Client: What is the target?

Consultant: It is an Activator of Hsp90 ATPase homolog 1-like family protein from the Terrabacteria group, possibly just one domain of it. The site combines a tryptophan-rich patch, nearby strands and loops, and one face of a helix.

Client: The target sequence is: MAELVLDFQFTSSINQVWTALTDSNMLAKWMWKNDFKPVVGYKFTYRAEPNEWWDGIVEGQVLEVEEPHSLSYTWGTGPEVHTVVWTLTALEDGGTQLHLDQTGISEQPGALEGAKYGQMELVGKLEKLLAEA

The starting design, a 71-residue minibinder, is: SKIKKMMDFVEKQLETSEDLAAFYPFVSDLSASSEKSKEISEEDKKILREFFSDIFLKLAEKQEKRYLANQ

Computed backbone of the complex, before any changes:
């Protein structure tokens, strides 16, 4: 199974980034409609637009919550289930470093790159969301 | 055929979709479902593996271009 590691930097404070990762209404602005709650063991869903071949559902379960520094959960649509770990570090300038460690990715050619740019697209929307606040 | 119809749909969706981030879980789900299907021949599964790999790579390229254009 493949592993994806990415780092992002924000000018936003650690608590602002934490809220954007854990508040369902904020998550809906940069990901999809959801019922996420940062509660260990909570089972959540995201709902993207369905089509003829897919119901649009991604499912997960919260594994660890250490506010405002660490959040992990499972994430998947079927037999392939990823483990997503977000780690937040406050920077000396008041900003935040956001570290992604995502495991369980298929070794099928292209899957790792697809996951990488998928995360970069979503975090790019998050960066815009927080910059506009 | 049903497989050809599915492949055509996926290619069209990649070309026209506004929500490219959702495309990964869609293709991942479809790829996994096809692999475990008892109704799809091993020959067709090989074709589909190559097809979905190409789709993942094209998706990554399109998302990268969009990301860079928004910097």
């Amino acid at each position: 199974m493949a592993e994806l590691v990415l780092d992002f930097q924000f000018t936003s404070s650690i608590n602002q980034v934490w809220t954007a990762l854990t508040d369902s209404n904020m998550l809906a602005k940069w990901m999809w409609k959801n019922d996420f709650k940062p509660v260990v063991g909570y089972k959540f869903t995201y709902r993207a637009e369905p089509n003829e071949w897919w119901d649009g559902i991604v499912e997960g379960q919260v594994l660890e919550v250490e506010e405002p520094h660490s959040l992990s959960y499972t994430w998947g649509t079927g037999p392939e289930v990823h483990t997503v770990v977000w780690t937040l570090t406050a920077l000396e300038d008041g900003g935040t470093q956001l570290h992604l460690d995502q495991t369980g990715i298929s070794e099928q050619p292209g899957a790792l790159e697809g996951a990488k740019y998928g995360q970069m697209e979503l975090v790019g929307k998050l960066e815009k969301l927080l910059a506009e606040a | 055929s049903k497989i050809k119809k599915m492949m055509d749909f996926v290619e069209k969706q990649l070309e026209t979709s506004e929500d490219l981030a959702a495309f990964y879980p869609f293709v991942s789900d479809l790829s996994a479902s096809s692999e475990k299907s008892k109704e799809i021949s091993e020959e067709d599964k090989k074709i589909l593996r190559e097809f979905f790999s190409d789709i993942f790579l094209k998706l990554a390229e399109k998302q990268e271009k969009r990301y860079l254009a928004n910097q």

How do they fit together?

Consultant: All structures and outcomes here are computed predictions, with no binding measurements behind them. The binder's first helix rests on the target's W53. Its second helix reaches across the target's W32, W53 and W54, and its third runs along the target from Q108 to E121.

Client: The first step changes the binder by A21N+F26N+S53V+Y67L. Is this variant predicted to lose affinity?

Consultant: Yes, a great deal, and the model cannot place it reliably. The binder's A21 originally touches target L122, F26 lies against N51, W53 and W54, S53 hydrogen bonds to Q108 and P109, and Y67 meets M120. Losing an aromatic ring and a hydroxyl could both matter, but no single change can be blamed.

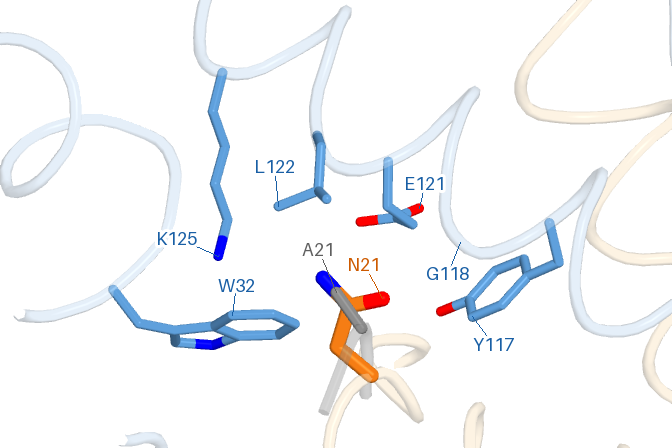
A21N near target W32, E121 and L122, with the old side chain gray, the new one orange and target residues blue. These views use one predicted model apiece and draw its polar contacts as dashes; the text follows the consensus of the predictions, so the two can differ.

Client: How would you characterise the outcome of D19W?

Consultant: Predicted binding is severely impaired. D19, in a binder loop, hydrogen bonds to target W32, though it sits near the like-charged E121. Tryptophan contacts and hydrogen bonds to target Y117 instead, and the binder shifts, pulling its Y24 off G114 and A115. The small hydrogen-bond acceptor seems to suit this spot better than a bulky ring.

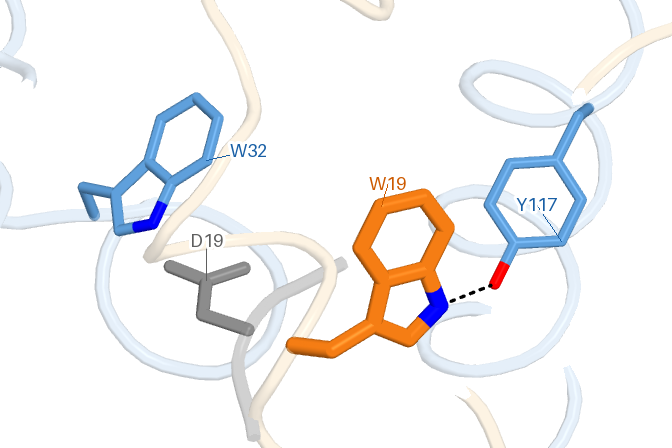
D19W with target W32 and Y117.

Client: Does Y24L+D29S hurt binding?

Consultant: Yes, it is predicted to hurt. In the second helix, the binder's Y24 hydrogen bonds to target E80 and nestles against H82, A111, G114 and A115. Leucine, with neither ring nor hydroxyl, reaches only G114 and Y117. Serine at 29 also gives up the aspartate's contacts with target W54 and T77, so either change could be responsible.

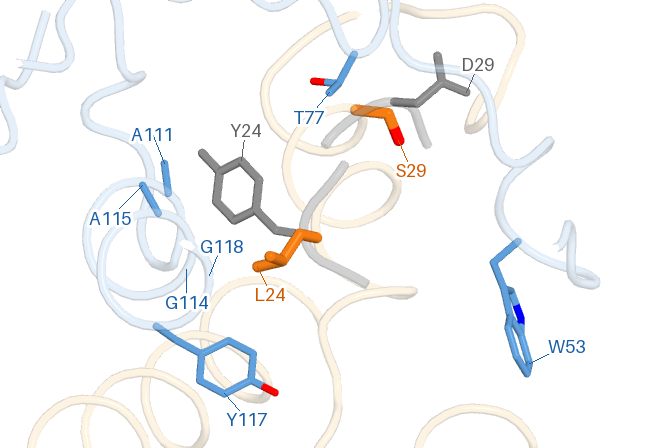
Y24L+D29S with target residues including T77, A111, G114 and Y117.

Client: Does S53D outperform the best design so far?

Consultant: No, they are predicted to perform alike. At this third-helix position, aspartate still hydrogen bonds to target Q108 and touches P109, but lacks serine's bond to the P109 backbone. Another small polar residue is apparently tolerated, and the starting design stays.

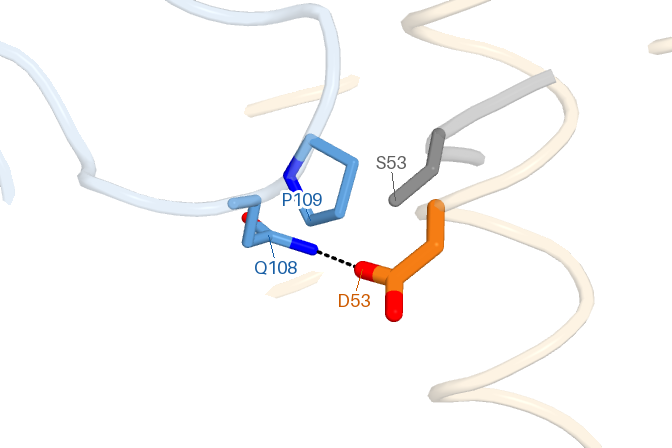
S53D with target Q108 and P109.

Client: Suppose I say Y67I would impair recognition of the target. True?

Consultant: Not true; predicted recognition improves. Near the end of the third helix, tyrosine touches target M120, whereas isoleucine touches both M120 and E121. A compact, branched side chain may fit that helix surface more closely. Elsewhere, the binder's Y24 gains a hydrogen bond to the target's A111 backbone, and S28 gains one to E80. Y67I is carried forward.

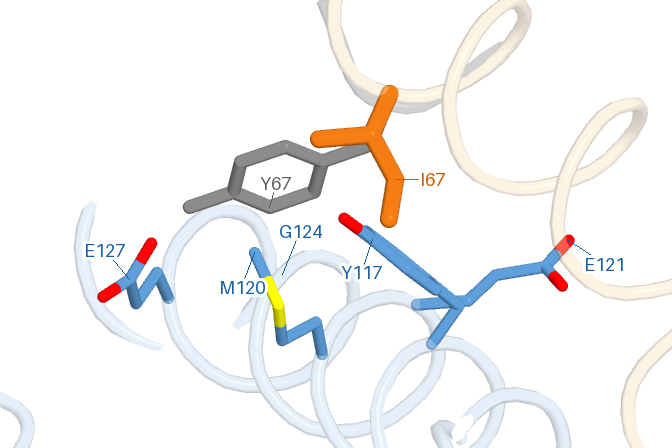
Y67I with target residues including Y117, M120 and E121.

Client: Is the interaction likely to be reinforced by K5E+L48V?

Consultant: No, it is predicted to be badly undermined. The binder's K5 only grazes target W53, and L48 only grazes Q108; neither replacement keeps a lasting contact. The binder shifts, and its D19 loses the bond to target W32. Such faint original contacts do not explain so large an effect.

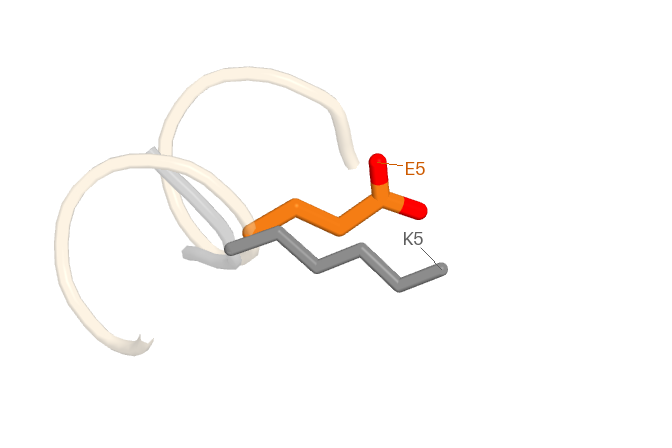
K5E, with the old binder laid onto the new pose and no target residue close enough to draw.

Client: Does the K2V+S53L variant lose affinity?

Consultant: Yes, the predicted loss is large, with no dependable placement on the target. The binder's K2 just brushes target W53, while S53 hydrogen bonds to the target's P109 backbone. Leucine cannot make that bond, but neither does the tolerated aspartate, so added bulk or lost polarity is more plausible. K2V may also contribute.

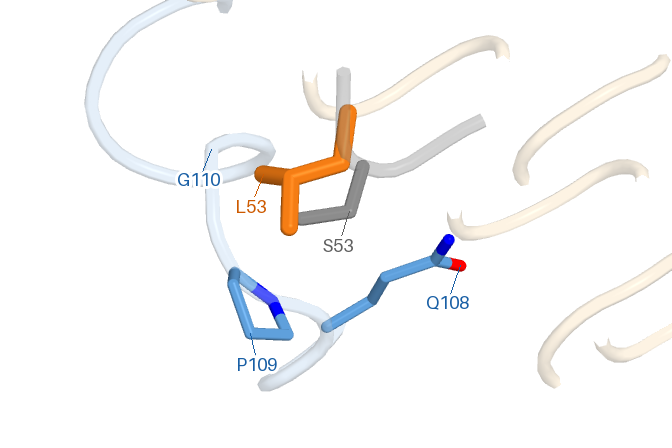
S53L with target Q108, P109 and G110, the variant laid onto the earlier design's pose.

Client: What is the binding outcome of Q63W?

Consultant: Binding is heavily impaired in the prediction. Q63, in the third helix, lies against target Y117 and hydrogen bonds to E121 and the G118 backbone. Tryptophan keeps a bond to E121 and covers G114, Y117 and G118, but the binder's S53 loses its bond to P109, and I67 leaves E121. The rigid ring may be too bulky to let its neighbours settle.

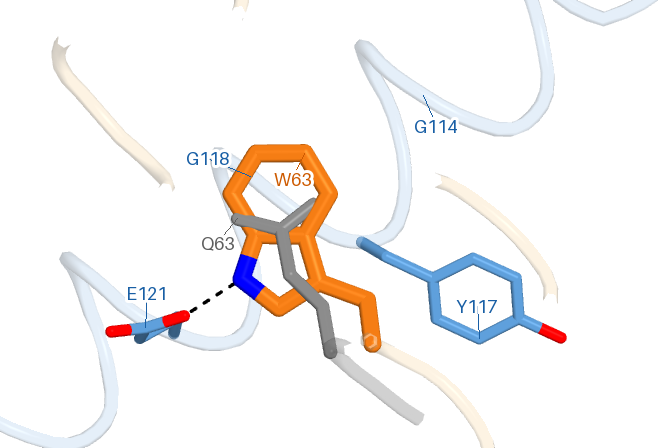
Q63W with target G114, Y117, G118 and E121.

Client: Does A21P+D29S hurt binding?

Consultant: Yes, the model expects it to hurt greatly. In the second helix, position 21 loses target L122, and position 29 loses W54 and T77. The binder shifts, and its D19 and A22 part from target W32. D29S has now appeared in two weaker variants, but never alone, so its role is uncertain.

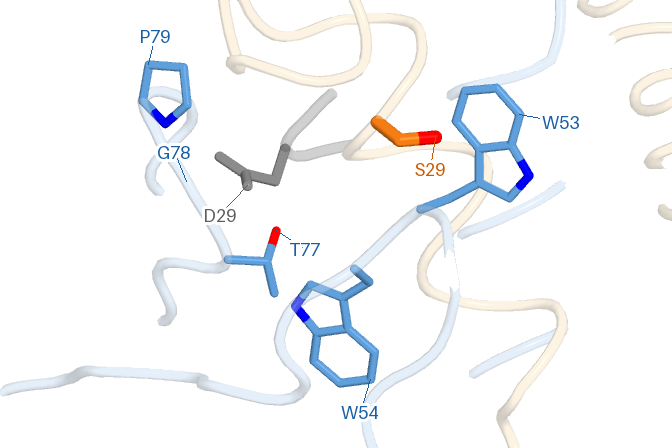
D29S with target residues including W54, T77 and P79.

Client: Does M6V+A60N beat the best design so far?

Consultant: No, it is predicted to underperform. In the first helix, valine still touches target W53, as methionine does. In the third, asparagine hydrogen bonds to the target's E113 backbone but loses alanine's contact with Y117. The binder's Y24 and S28 also lose their bonds to target A111 and E80, which may outweigh the new one.

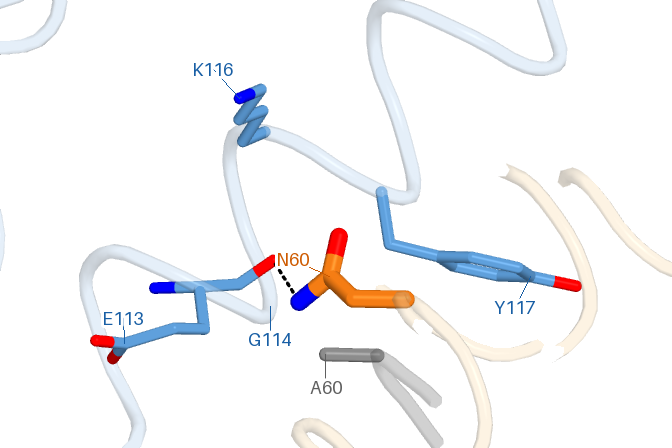
A60N with target residues including E113 and Y117.

Client: Is it true that M6D+S28N+L30Y+Q63L would impair recognition?

Consultant: True, predicted recognition is greatly impaired. Binder positions 6 and 30 lose touch with target W53, asparagine at 28 drops the hydrogen bond to E80, and leucine at 63 touches Y117 and E121 without glutamine's bonds. The binder shifts, and its F9 also leaves W53. Aspartate seems a poor substitute for methionine against that ring, though its effect is not isolated.

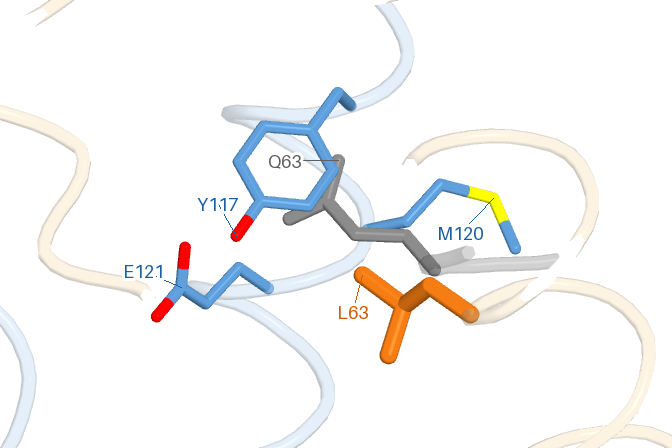
Q63L with target Y117, M120 and E121, the old binder laid onto the new pose.

Client: Might M6Q+L20A+A32P+F52M reinforce the interaction?

Consultant: No, it is likely to be severely undermined, and no trustworthy complex is predicted. Beforehand, the binder's M6 rests on target W53 and A32 on P79, while L20 and F52 only skim E121 and Q108. Proline could disrupt the second helix, and the other changes reduce hydrophobic surface, but the cause is unresolved.

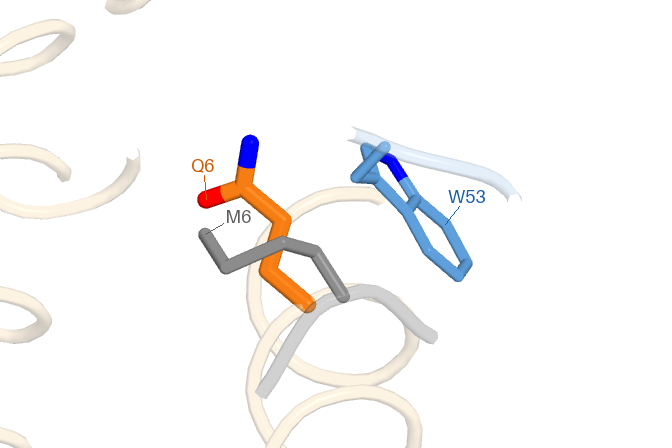
M6Q with target W53, the variant laid onto the earlier design's pose.

Client: Does P25N+L57Y cost any affinity?

Consultant: No, it gains predicted affinity. In the second helix, asparagine keeps proline's contacts with target W54 and V58 and adds a hydrogen bond to W75. In the third, leucine touches target G110, while tyrosine spreads over P109, G110 and E113. A flat ring plausibly suits that exposed stretch, as glycine has no side chain in the way. Either change could help, and both are carried forward.

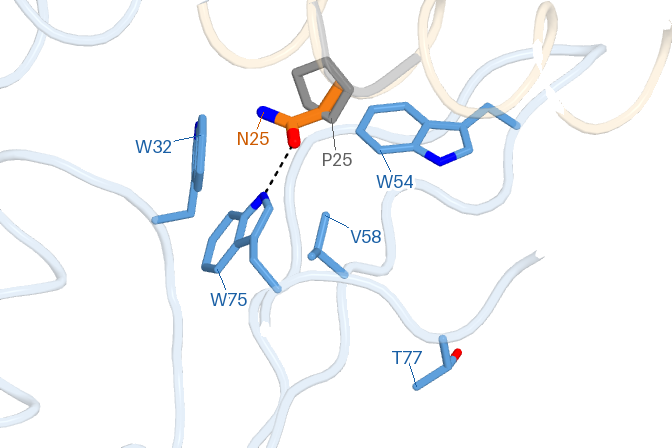
P25N with target residues including W54, V58 and W75.

Client: How do you characterise F26L+A60E?

Consultant: Predicted binding is sharply impaired. The binder's F26 spans target N51, W53 and W54, but leucine reaches only W54. Glutamate at 60 keeps alanine's contacts with target E113 and Y117, yet puts a negative charge beside E113. Lost aromatic packing and charge repulsion are both plausible causes.

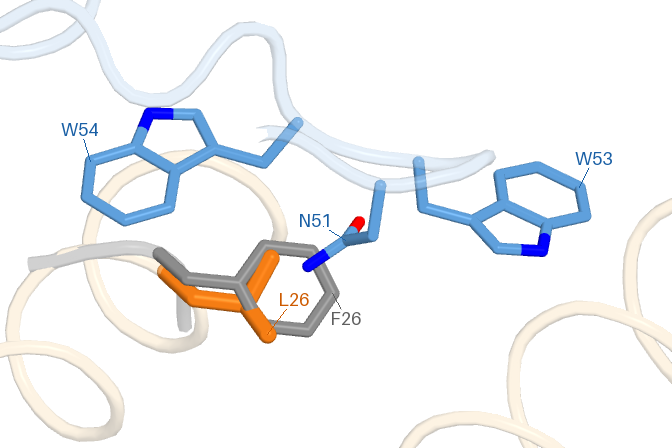
F26L with target N51, W53 and W54.

Client: Is L20Y+S53T+A60F+Q63M harmful to binding?

Consultant: Yes, the predicted harm is large. Binder position 20 gains a backbone hydrogen bond to target E121, and threonine at 53 bonds to Q108 instead of P109. Phenylalanine at 60 loses E113, and methionine at 63 loses the bond to E121. Both touch target Y117, while the binder's E64 loses it. Crowding there is possible, but unproven.

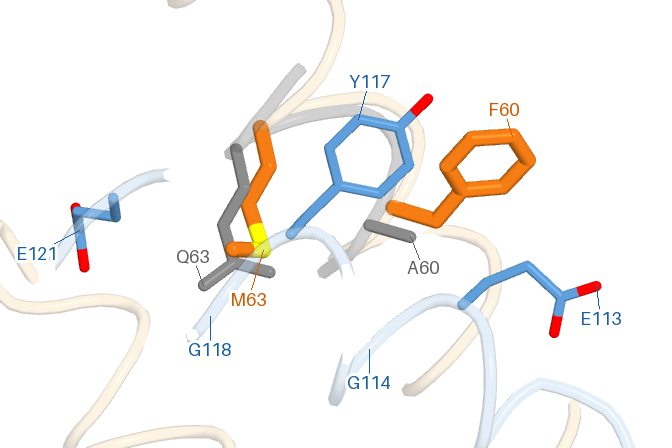
Q63M+A60F with target residues including E113, Y117 and E121.

Client: Does E64Y do better than the best design so far?

Consultant: No, predicted binding is about equal. In the third helix, glutamate both touches and hydrogen bonds to target Y117, while tyrosine only touches it. That bond appears dispensable, or the ring compensates. The change is not kept.

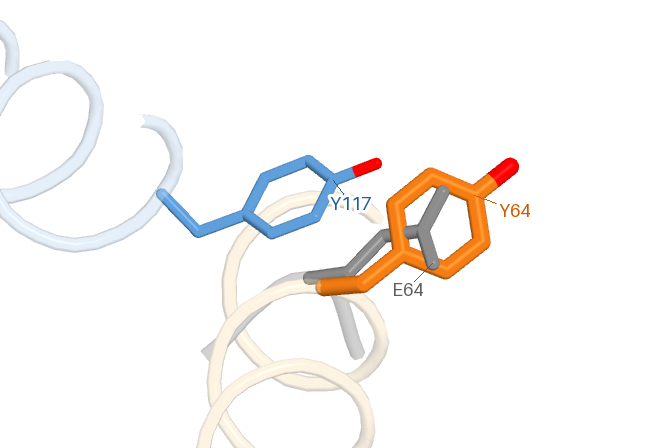
E64Y with target Y117.

Client: Say I claim A21P+A22G+Q63M+E64K would impair recognition. True?

Consultant: Not true; recognition is predicted to improve. Proline at 21 keeps target W32 and L122 and adds G118 and E121, while glycine at 22 loosens its contact with W32. Methionine at 63 gives up the bond to E121 but lies along G114, Y117 and G118, and lysine at 64 touches Y117 without a hydrogen bond. Proline often suits the start of a helix, and methionine may adapt where tryptophan cannot. Both also appear in weaker variants, however, so context seems to matter. All four changes are kept.

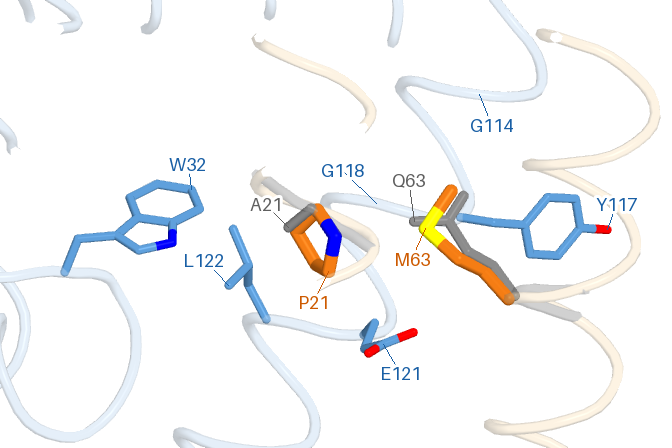
A21P+Q63M with target residues including W32, Y117, G118 and L122.

Client: Which design is best overall?

Consultant: The one carrying A21P+A22G+P25N+L57Y+Q63M+E64K+Y67I. It is predicted to bind far better than the start, with a confidently modelled interface. Its sequence is: SKIKKMMDFVEKQLETSEDLPGFYNFVSDLSASSEKSKEISEEDKKILREFFSDIFYKLAEKMKKRILANQ

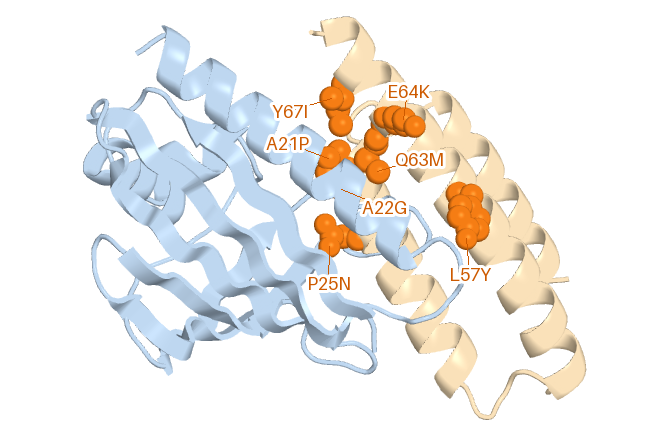
The whole final complex, target pale blue and binder pale orange, with side chains that differ from the start as orange spheres.

Client: So what does this target want from a binder?

Consultant: The predictions favor hydrophobic and aromatic cover for the target's W53 and W54, supplied by the binder's M6, F9 and F26. They also favor flat rings against the target's stretch from P109 to A115, supplied by Y24, F56 and Y57. Along the target helix from Y117 to L122, compact or flexible nonpolar side chains suit, as with the binder's P21, M63 and I67.

Small polar residues provide the anchors: binder D19 to target W32, N25 to W75, S28 to E80 and S53 to P109. The binder's R66 adds a salt bridge to target E121, while position 64 appears permissive.

The clearest predicted things to avoid are tryptophan at 19 or 63. Variants also fare worse with smaller residues at 24 or 26, larger ones at 60, polar ones at 6, serine at 29 or nonpolar ones at 53, although those changes always come with others. Extra contacts are not enough if they displace the ones already holding the binder in place.